# Fitting a nanobody to the helix and strand of a BolA-like protein

A histidine sits on a helix of this BolA-like protein, with greasy side chains to one side, polar ones to the other, and a β-strand running nearby. That mixed surface was the site for a 120-residue nanobody, here called the binder. All structures and binding effects described below were computed, and none were measured.

Target sequence: MSRIERIQEKLSVLKPHFQEIIDESYKHASHYDGIHSHIKIRIAAETLQGKSLIVSHRTINNLLADEFNSGLHALSIEVI

Starting nanobody: QVQLQESGGGLVQAGGSLRLSCAASGSIRRLIEMGWYRQAPGKQRELVAHSDEYGRTDYADSVKGRFTISRDNAKNTVYLQMNSLKPEDTAVYYCNAFELISPSELTDYWGQGTQVTVSS

Structure prediction before any mutation:
């Protein structure tokens, strides 16, 4: 299962009505970070409503903890 | 992009102290929060402490009164003073920082981690 597929599965817990997962690793070619080392998530979910941007980010970070241990270096999250 | 570099980990006896440092470098816009997480083998990564850009702090209950987070905005550096260390504090400690990209978008960055080992 790819990192993007694993992230999609893990984010399903939030029951998003919109999600988009974007590989941004190509923007860092001069700094080798491996495949899918830089990911952007665009997400809309009722489970995130009323939370600050920081709290929403932490919620998602906790779901993706294993990915940070296996090469995810940076995560960008846009809450829609 | 932002890179985080931790230092200050090591081996220490129970009751001892360590001070961790994490310097942010690179193209930095606005780091609205910096903090520390830790992960022991076989356990989930947990929040230890964080500090926002205005100096407001929050701590995990297990470290309150023993650990102090501080931040030097001029150096884009966060510190964790760890006192009265216990064997239960043994973990890899990770620096984390949140960069504000737009009103609706954050990027967070993680360091590679520094080992803290507390012997009984």
């Amino acid at each position: 299962m790819s990192r993007i597929e694993r992230i999609q599965e893990k984010l399903s817990v939030l029951k998003p009505h919109f999600q988009e997962i974007i590989d941004e690793s190509y923007k860092h070619a001069s700094h080798y970070d491996g495949i899918h080392s830089h990911i952007k998530i665009r997400i809309a979910a009722e489970t995130l409503q009323g939370k600050s941007l920081i709290v929403s980010h932490r919620t998602i970070n906790n779901l993706l903890a294993d990915e940070f241990n296996s090469g995810l270096h940076a995560l960008s999250i846009e809450v829609i | 992009q932002v890179q985080l570099q931790e230092s200050g980990g090591g081996l220490v006896q129970a009751g001892g102290s360590l001070r961790l440092s994490c310097a942010a470098s690179g193209s930095i816009r606005r780091l609205i929060e910096m903090g520390w997480y830790r992960q022991a083998p076989g356990k989930q990564r947990e929040l230890v402490a964080h500090s926002d850009e205005y100096g407001r702090t929050d701590y995990a209950d297990s470290v309150k009164g023993r650990f102090t987070i501080s931040r030097d905005n001029a150096k884009n550096t966060v510190y964790l003073q760890m006192n009265s260390l216990k064997p239960e504090d043994t973990a890899v400690y990770y620096c984390n920082a949140f960069e504000l990209i737009s009103p609706s978008e954050l990027t967070d960055y993680w360091g590679q981690g520094t080992q803290v080992t507390v012997s009984s």

Residues are numbered sequentially along each chain, without an antibody numbering scheme. The histidine is the target's H57, flanked by L53, I54, R58 and N61. In the starting model, the binder's CDR3 loop lay against this helix and formed backbone hydrogen bonds with L75, I77 and V79 of the target's strand. Each candidate was built from the running best and compared with it.

## L106M and T107V

Swapping L106M and T107V in CDR3 left predicted binding about the same, and the starting design stayed. Methionine covered the target's L53, I54 and H57 as leucine had, though the backbone hydrogen bond to H57 disappeared. Valine, shaped like threonine but lacking its hydroxyl, still touched the target's S76 without hydrogen bonding to it. Preserving shape and bulk may have been enough.

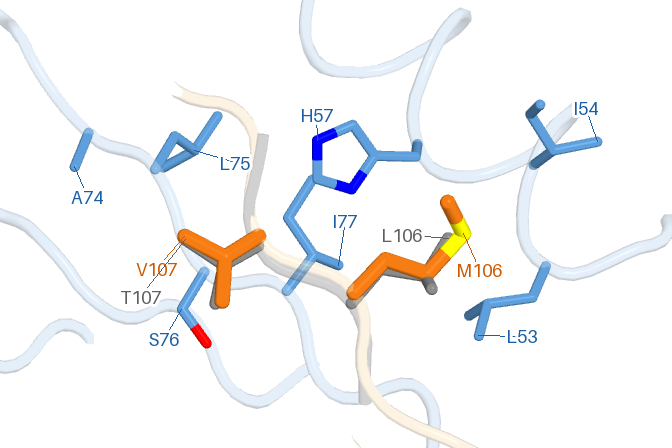
L106M and T107V beside target L53, I54, H57 and S76, with old side chains in gray, new ones in orange and target residues in blue. Throughout, dashed lines are the polar contacts of just the one model drawn; the text goes by what most predictions agree on, which may be fewer bonds.

## E105D and T107L

The CDR3 pair E105D and T107L was strongly disfavored by the calculation and was dropped. The binder's E105 had formed a salt bridge with the target's K40, while T107 had hydrogen bonded to the target's S76. Afterward, the nanobody could not be placed reliably. Aspartate's shorter reach or leucine's extra bulk could have been responsible.

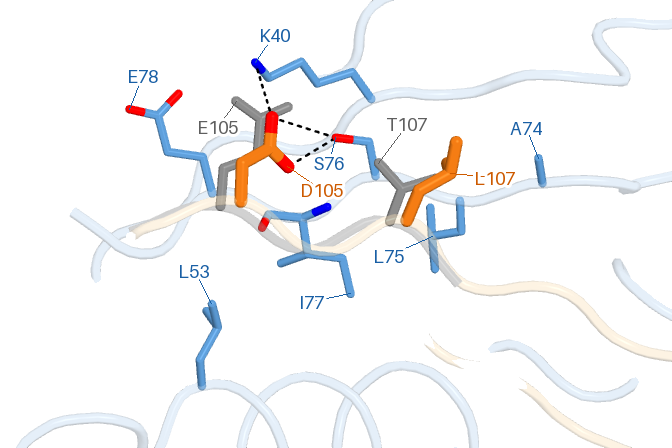
E105D and T107L near target K40, S76 and E78.

## F98L and E99D

Together, F98L and E99D in CDR3 were predicted to improve binding, and this became the running best. Phenylalanine had rested against the target's I54 and H57, whereas leucine reached only H57. Neither acid at 99 touched the target consistently, and the binder's E33 and L106 each lost an interaction. The contacts did not explain the gain.

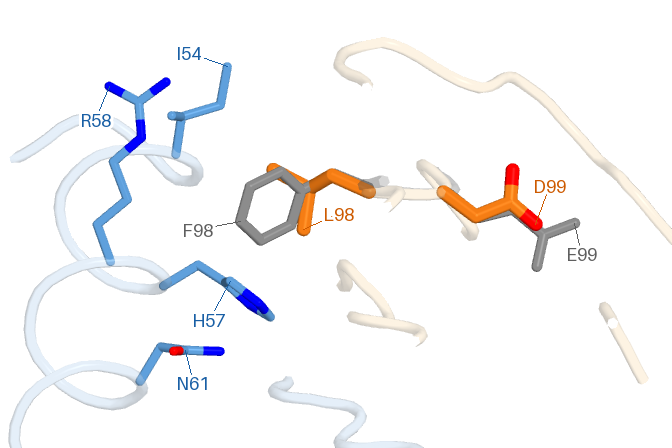
F98L and E99D with target I54, H57, R58 and N61.

## E33L and D108F

With E33L in CDR1 and D108F in CDR3, the candidate was expected to be a weaker binder, and neither swap was kept. Leucine gave up the glutamate's salt bridge to the target's R58 and found no lasting replacement. Phenylalanine traded aspartate's hydrogen bond to the target's N61 for packing against H57 and N61. The lost charge pair may have outweighed that packing, or the ring may have fitted poorly.

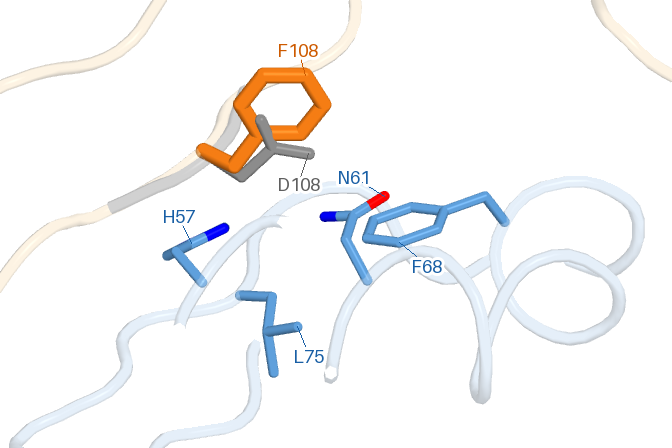
D108F among target H57, N61, F68 and L75.

## P103V and D108R

The calculation was essentially indifferent to P103V and D108R in CDR3, so the running best stood. Valine, like proline, only grazed the target's L53. Arginine lost the hydrogen bond to the target's N61 but kept the backbone pairing with L75, and the binder's L106 regained its bond to H57. Tolerating a charge reversal suggested that position 108 did not need an acid.

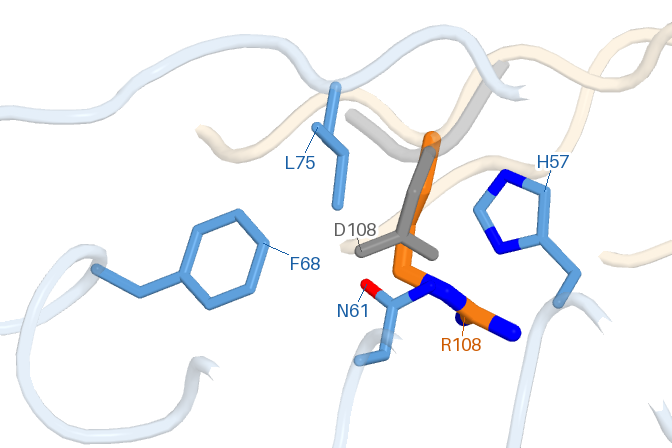
D108R near target H57, N61, F68 and L75.

## H50W and S104K

The predicted effect of H50W in CDR2 and S104K in CDR3 was negative, and both were discarded. Tryptophan brushed the target's R58 much as histidine had, and lysine preserved serine's backbone hydrogen bond with the target's V79. Added bulk and positive charge bought no new interaction, but the contacts showed no clear cause for the decline.

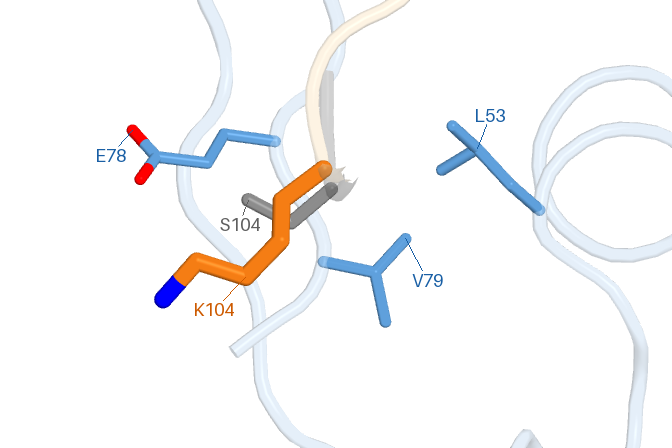
S104K beside target L53, E78 and V79.

## I32R and L98G

Combining I32R in CDR1 with L98G in CDR3 was expected to reduce affinity sharply, and the pair was rejected. Isoleucine had lain at the edge of the target's I54, and leucine against H57. The new complex had no dependable modelled arrangement. Placing a charge near a greasy patch could have been costly, as could stripping away the side chain at 98.

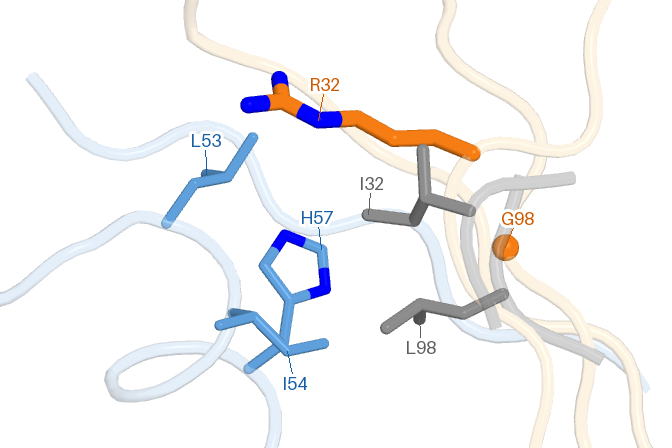
L98G and I32R near target L53, I54 and H57.

## D108L

On its own, D108L in CDR3 was expected to enhance affinity, making it the new running best. Aspartate had hydrogen bonded to the target's N61. Leucine instead nestled against H57 and F68 while retaining the backbone pairing with L75, and the binder's L106 recovered its hydrogen bond to H57. Covering those target rings with a nonpolar side chain was apparently worth more than the polar contact.

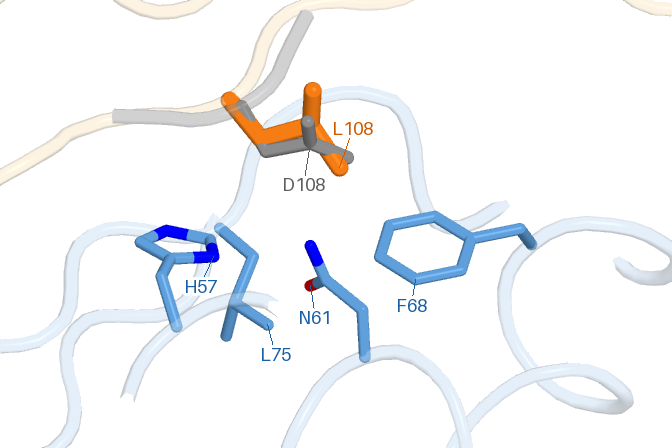
D108L among target H57, N61, F68 and L75.

## L100G

L100G in CDR3 was predicted to impair binding and was not carried forward. Leucine had made only glancing contact with the target's L53, and glycine made no steady contact, although the binder's Q1 gained a hydrogen bond to the target's H28. Leucine may have helped hold the loop in shape, something a flexible glycine would do poorly.

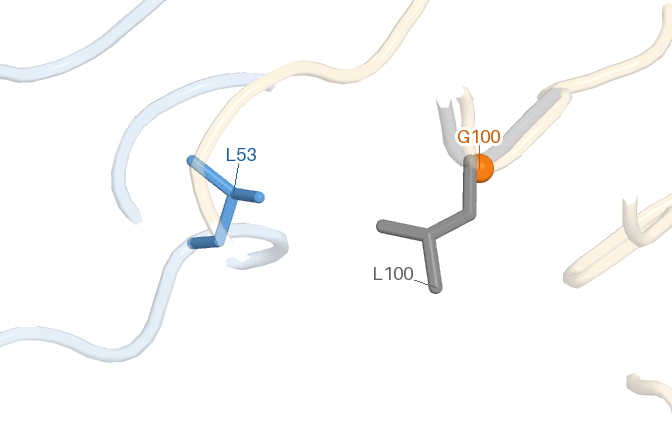
L100G next to target L53.

## S104F

Predicted affinity hardly moved with S104F in CDR3, so serine stayed. Both residues formed the same backbone hydrogen bond with the target's V79, and the ring added no packing. This position seemed to work through its main chain.

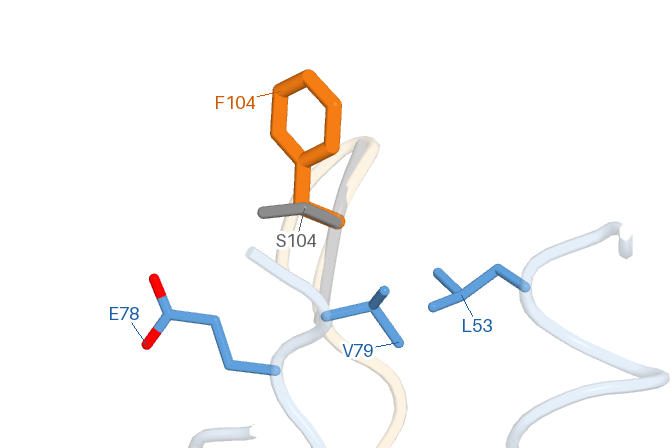
S104F beside target L53, E78 and V79.

## E33A and L98Y

The calculation favored E33A in CDR1 together with L98Y in CDR3, and the pair entered the running best. Alanine surrendered the salt bridge to the target's R58 and only skimmed I54. Tyrosine lay against the target's I54 and H57, as leucine by then did, and added a hydrogen bond to N61, which the binder's L108 now also touched. A ring with a polar tip plausibly suited this partly greasy, partly polar helix, though its effect was not isolated.

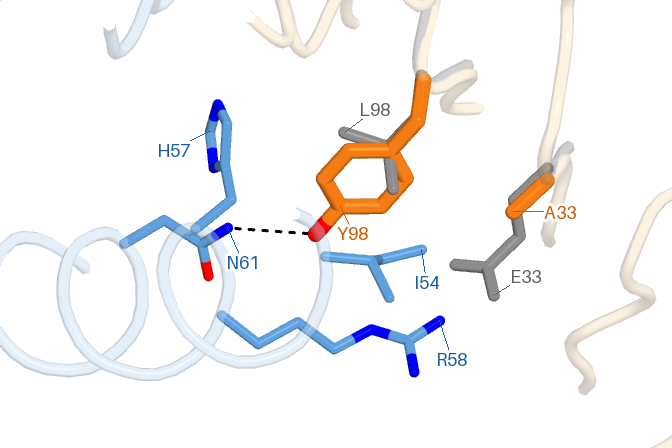
L98Y and E33A facing target I54, H57, R58 and N61.

## H50Q and T107S

H50Q in CDR2 and T107S in CDR3 gave what was expected to be a weaker binder, and were set aside. Glutamine maintained histidine's hydrogen bond to the target's R58, and serine maintained threonine's to S76. Elsewhere, the binder's L108 slipped away from the target's N61. Threonine's branching may have steadied the strand pairing, but either swap could have carried the cost.

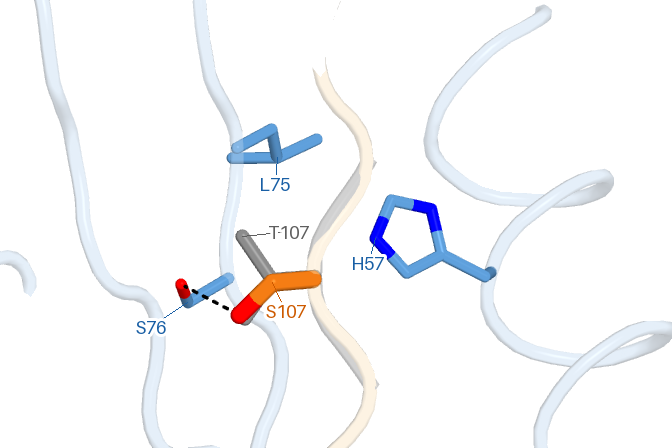
T107S near target H57, L75 and S76.

## Y98D and L100Q

Making Y98D and L100Q in CDR3 had a strongly negative predicted effect, and the running best was unchanged. Aspartate gained a salt bridge to the target's R58 and a hydrogen bond to H57, but forfeited tyrosine's packing and its bond to N61. Glutamine remained on the fringe of the target's L53. The binder's L106 and L108 each lost an interaction with H57, suggesting that new polar bonds could not replace nonpolar cover on this helix.

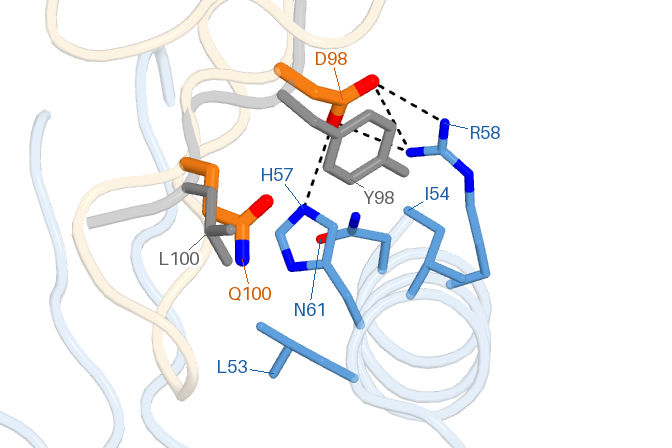
Y98D and L100Q along target L53, I54, H57, R58 and N61.

## L108T

The single CDR3 swap L108T was predicted to impair binding severely, so leucine remained. Threonine kept the backbone pairing with the target's L75 but lost leucine's contacts with H57, N61 and F68. It was probably too short and polar to fill that space, and it did not make the hydrogen bond to N61 that aspartate once had.

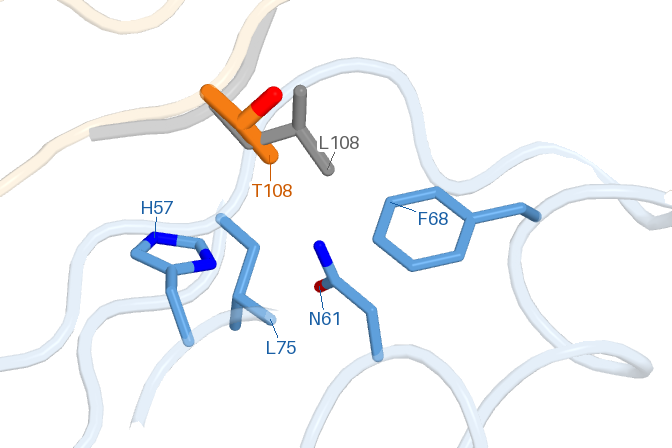
L108T among target H57, N61, F68 and L75.

## S104T and L106R

S104T with L106R, both in CDR3, was heavily disfavored by the calculation and went no further. Serine had paired with the target's V79 backbone, while leucine had sat against L53, I54 and H57. No trustworthy binding geometry emerged afterward. Since 104 had tolerated phenylalanine, the likelier cause was arginine's charge in a spot that had accepted leucine and methionine.

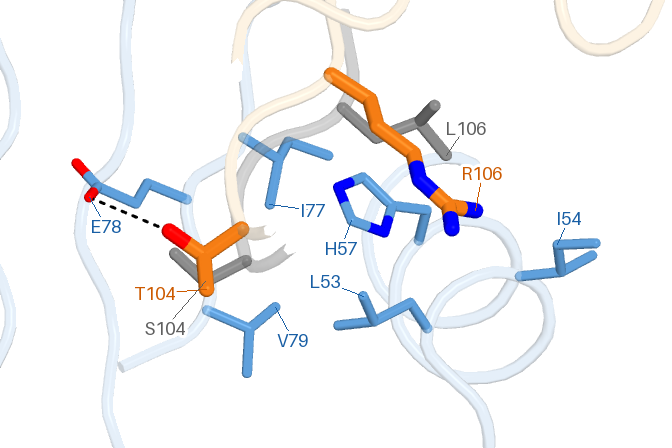
S104T and L106R near target L53, I54, H57, I77 and V79.

## I32T and A33V

The CDR1 swaps I32T and A33V were expected to reduce affinity and were not adopted. Isoleucine had by then settled against the target's I54, a contact that the smaller, more polar threonine lost. Valine lightly touched R58 where alanine had skimmed I54, and the binder's L108 lost contact with the target's N61. Uncovering I54 may have contributed.

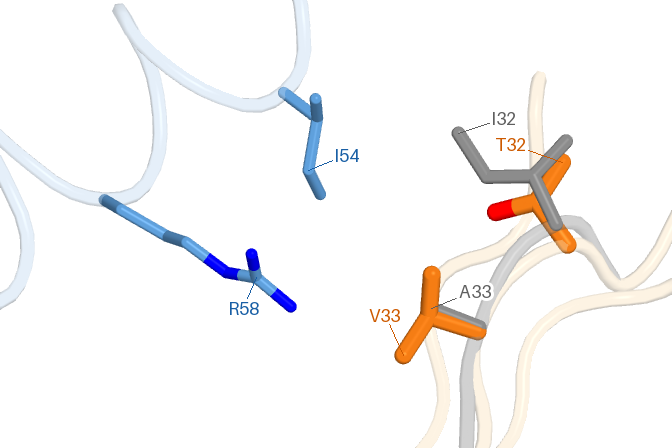
A33V and I32T beside target I54 and R58.

## L100T and T107S

For L100T and T107S in CDR3, the predicted effect was large and negative, and both were dropped. Threonine at 100 lost leucine's slight touch on the target's L53. Serine at 107 still bonded to the target's S76, but the binder's L108 again parted from N61. Such modest contact changes did not account for the size of the drop, which may have reflected loop shape.

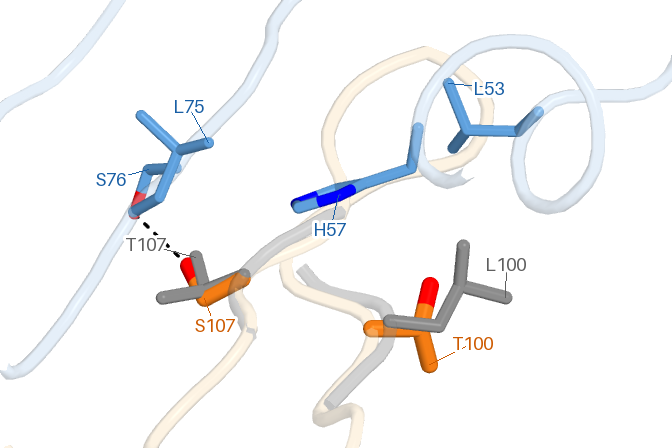
L100T and T107S with target L53, H57, L75 and S76.

## A33E and P103S

A33E in CDR1 plus P103S in CDR3 was predicted to improve binding and became the running best. Where alanine had only skimmed the target's I54, the restored glutamate leaned against it and re-formed the salt bridge with R58. Serine, like proline, stayed at the margin of the target's L53. The charge pair was the visible gain, though removing proline could also have relaxed the loop.

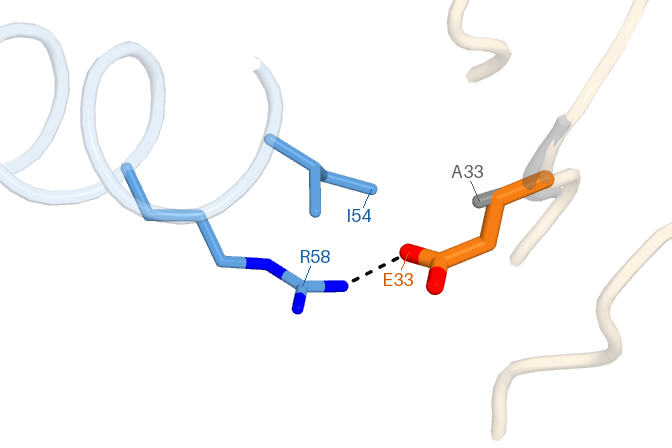
A33E facing target I54 and R58.

## D99E and L108V

With D99E and L108V in CDR3, the candidate was expected to be a much weaker binder, and the running best held. Neither acid at 99 engaged the target consistently. Valine touched the target's H57, F68 and L75 but lost leucine's contact with N61, so the contacts alone did not explain the large drop. Like threonine, valine branches close to the backbone and may have fitted poorly, although D99E also undid part of an earlier favored pair.

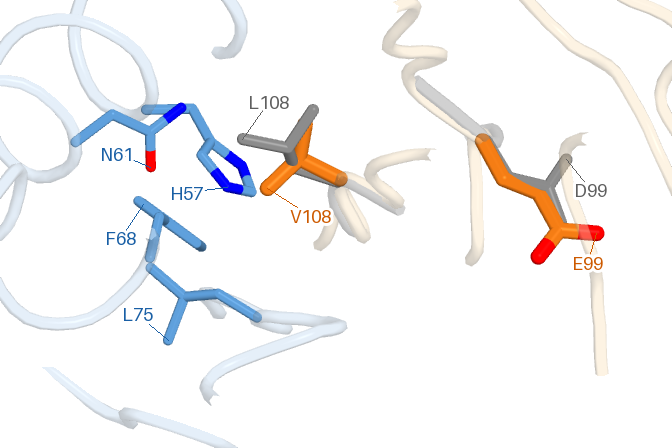
L108V and D99E near target H57, N61, F68 and L75.

## What this target wants

The best design overall came from the A33E and P103S candidate and differed from the start by F98Y, E99D, P103S and D108L. It was expected to be a much stronger binder than the starting nanobody, and its interface was modelled with confidence.

Final nanobody: QVQLQESGGGLVQAGGSLRLSCAASGSIRRLIEMGWYRQAPGKQRELVAHSDEYGRTDYADSVKGRFTISRDNAKNTVYLQMNSLKPEDTAVYYCNAYDLISSSELTLYWGQGTQVTVSS

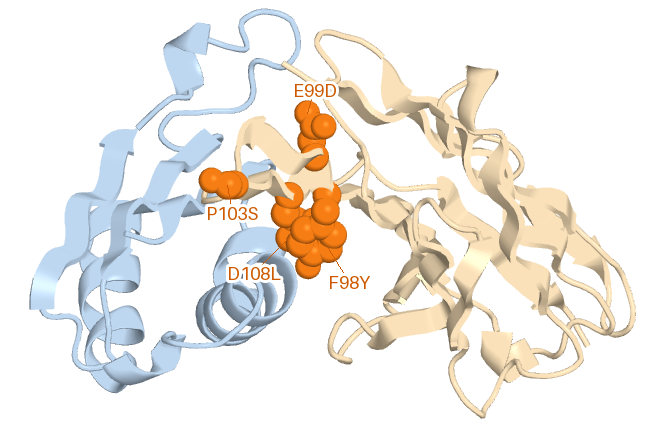
The whole final complex, with the target in pale blue, the binder in pale orange and side chains that differ from the start as orange spheres.

The predictions favored a CDR3 that paired with the target's strand through the backbones of binder residues 104, 106 and 108, while covering the helix around H57. That meant leucine or methionine at 106 against the target's L53 and I54, leucine at 108 against H57 and N61, and tyrosine at 98 to combine packing with a hydrogen bond to N61. D108L was the only gain traced to a single swap.

Around that core, the favored design placed glutamates at 33 and 105 opposite the target's R58 and K40, histidine at 50 by R58, and threonine at 107 on S76. It also retained nonpolar residues at 32 and 100, while the side chain at 104 had more freedom.

The calculation disfavored candidates with glycine or aspartate at 98, arginine at 106, short branched residues at 108, serine at 107 or a replacement for L100, though most of those swaps came in pairs. Above all, the predictions favored keeping the strand paired and the surface around the target's H57 covered by well-fitted, largely nonpolar side chains, with charge pairs at the rim.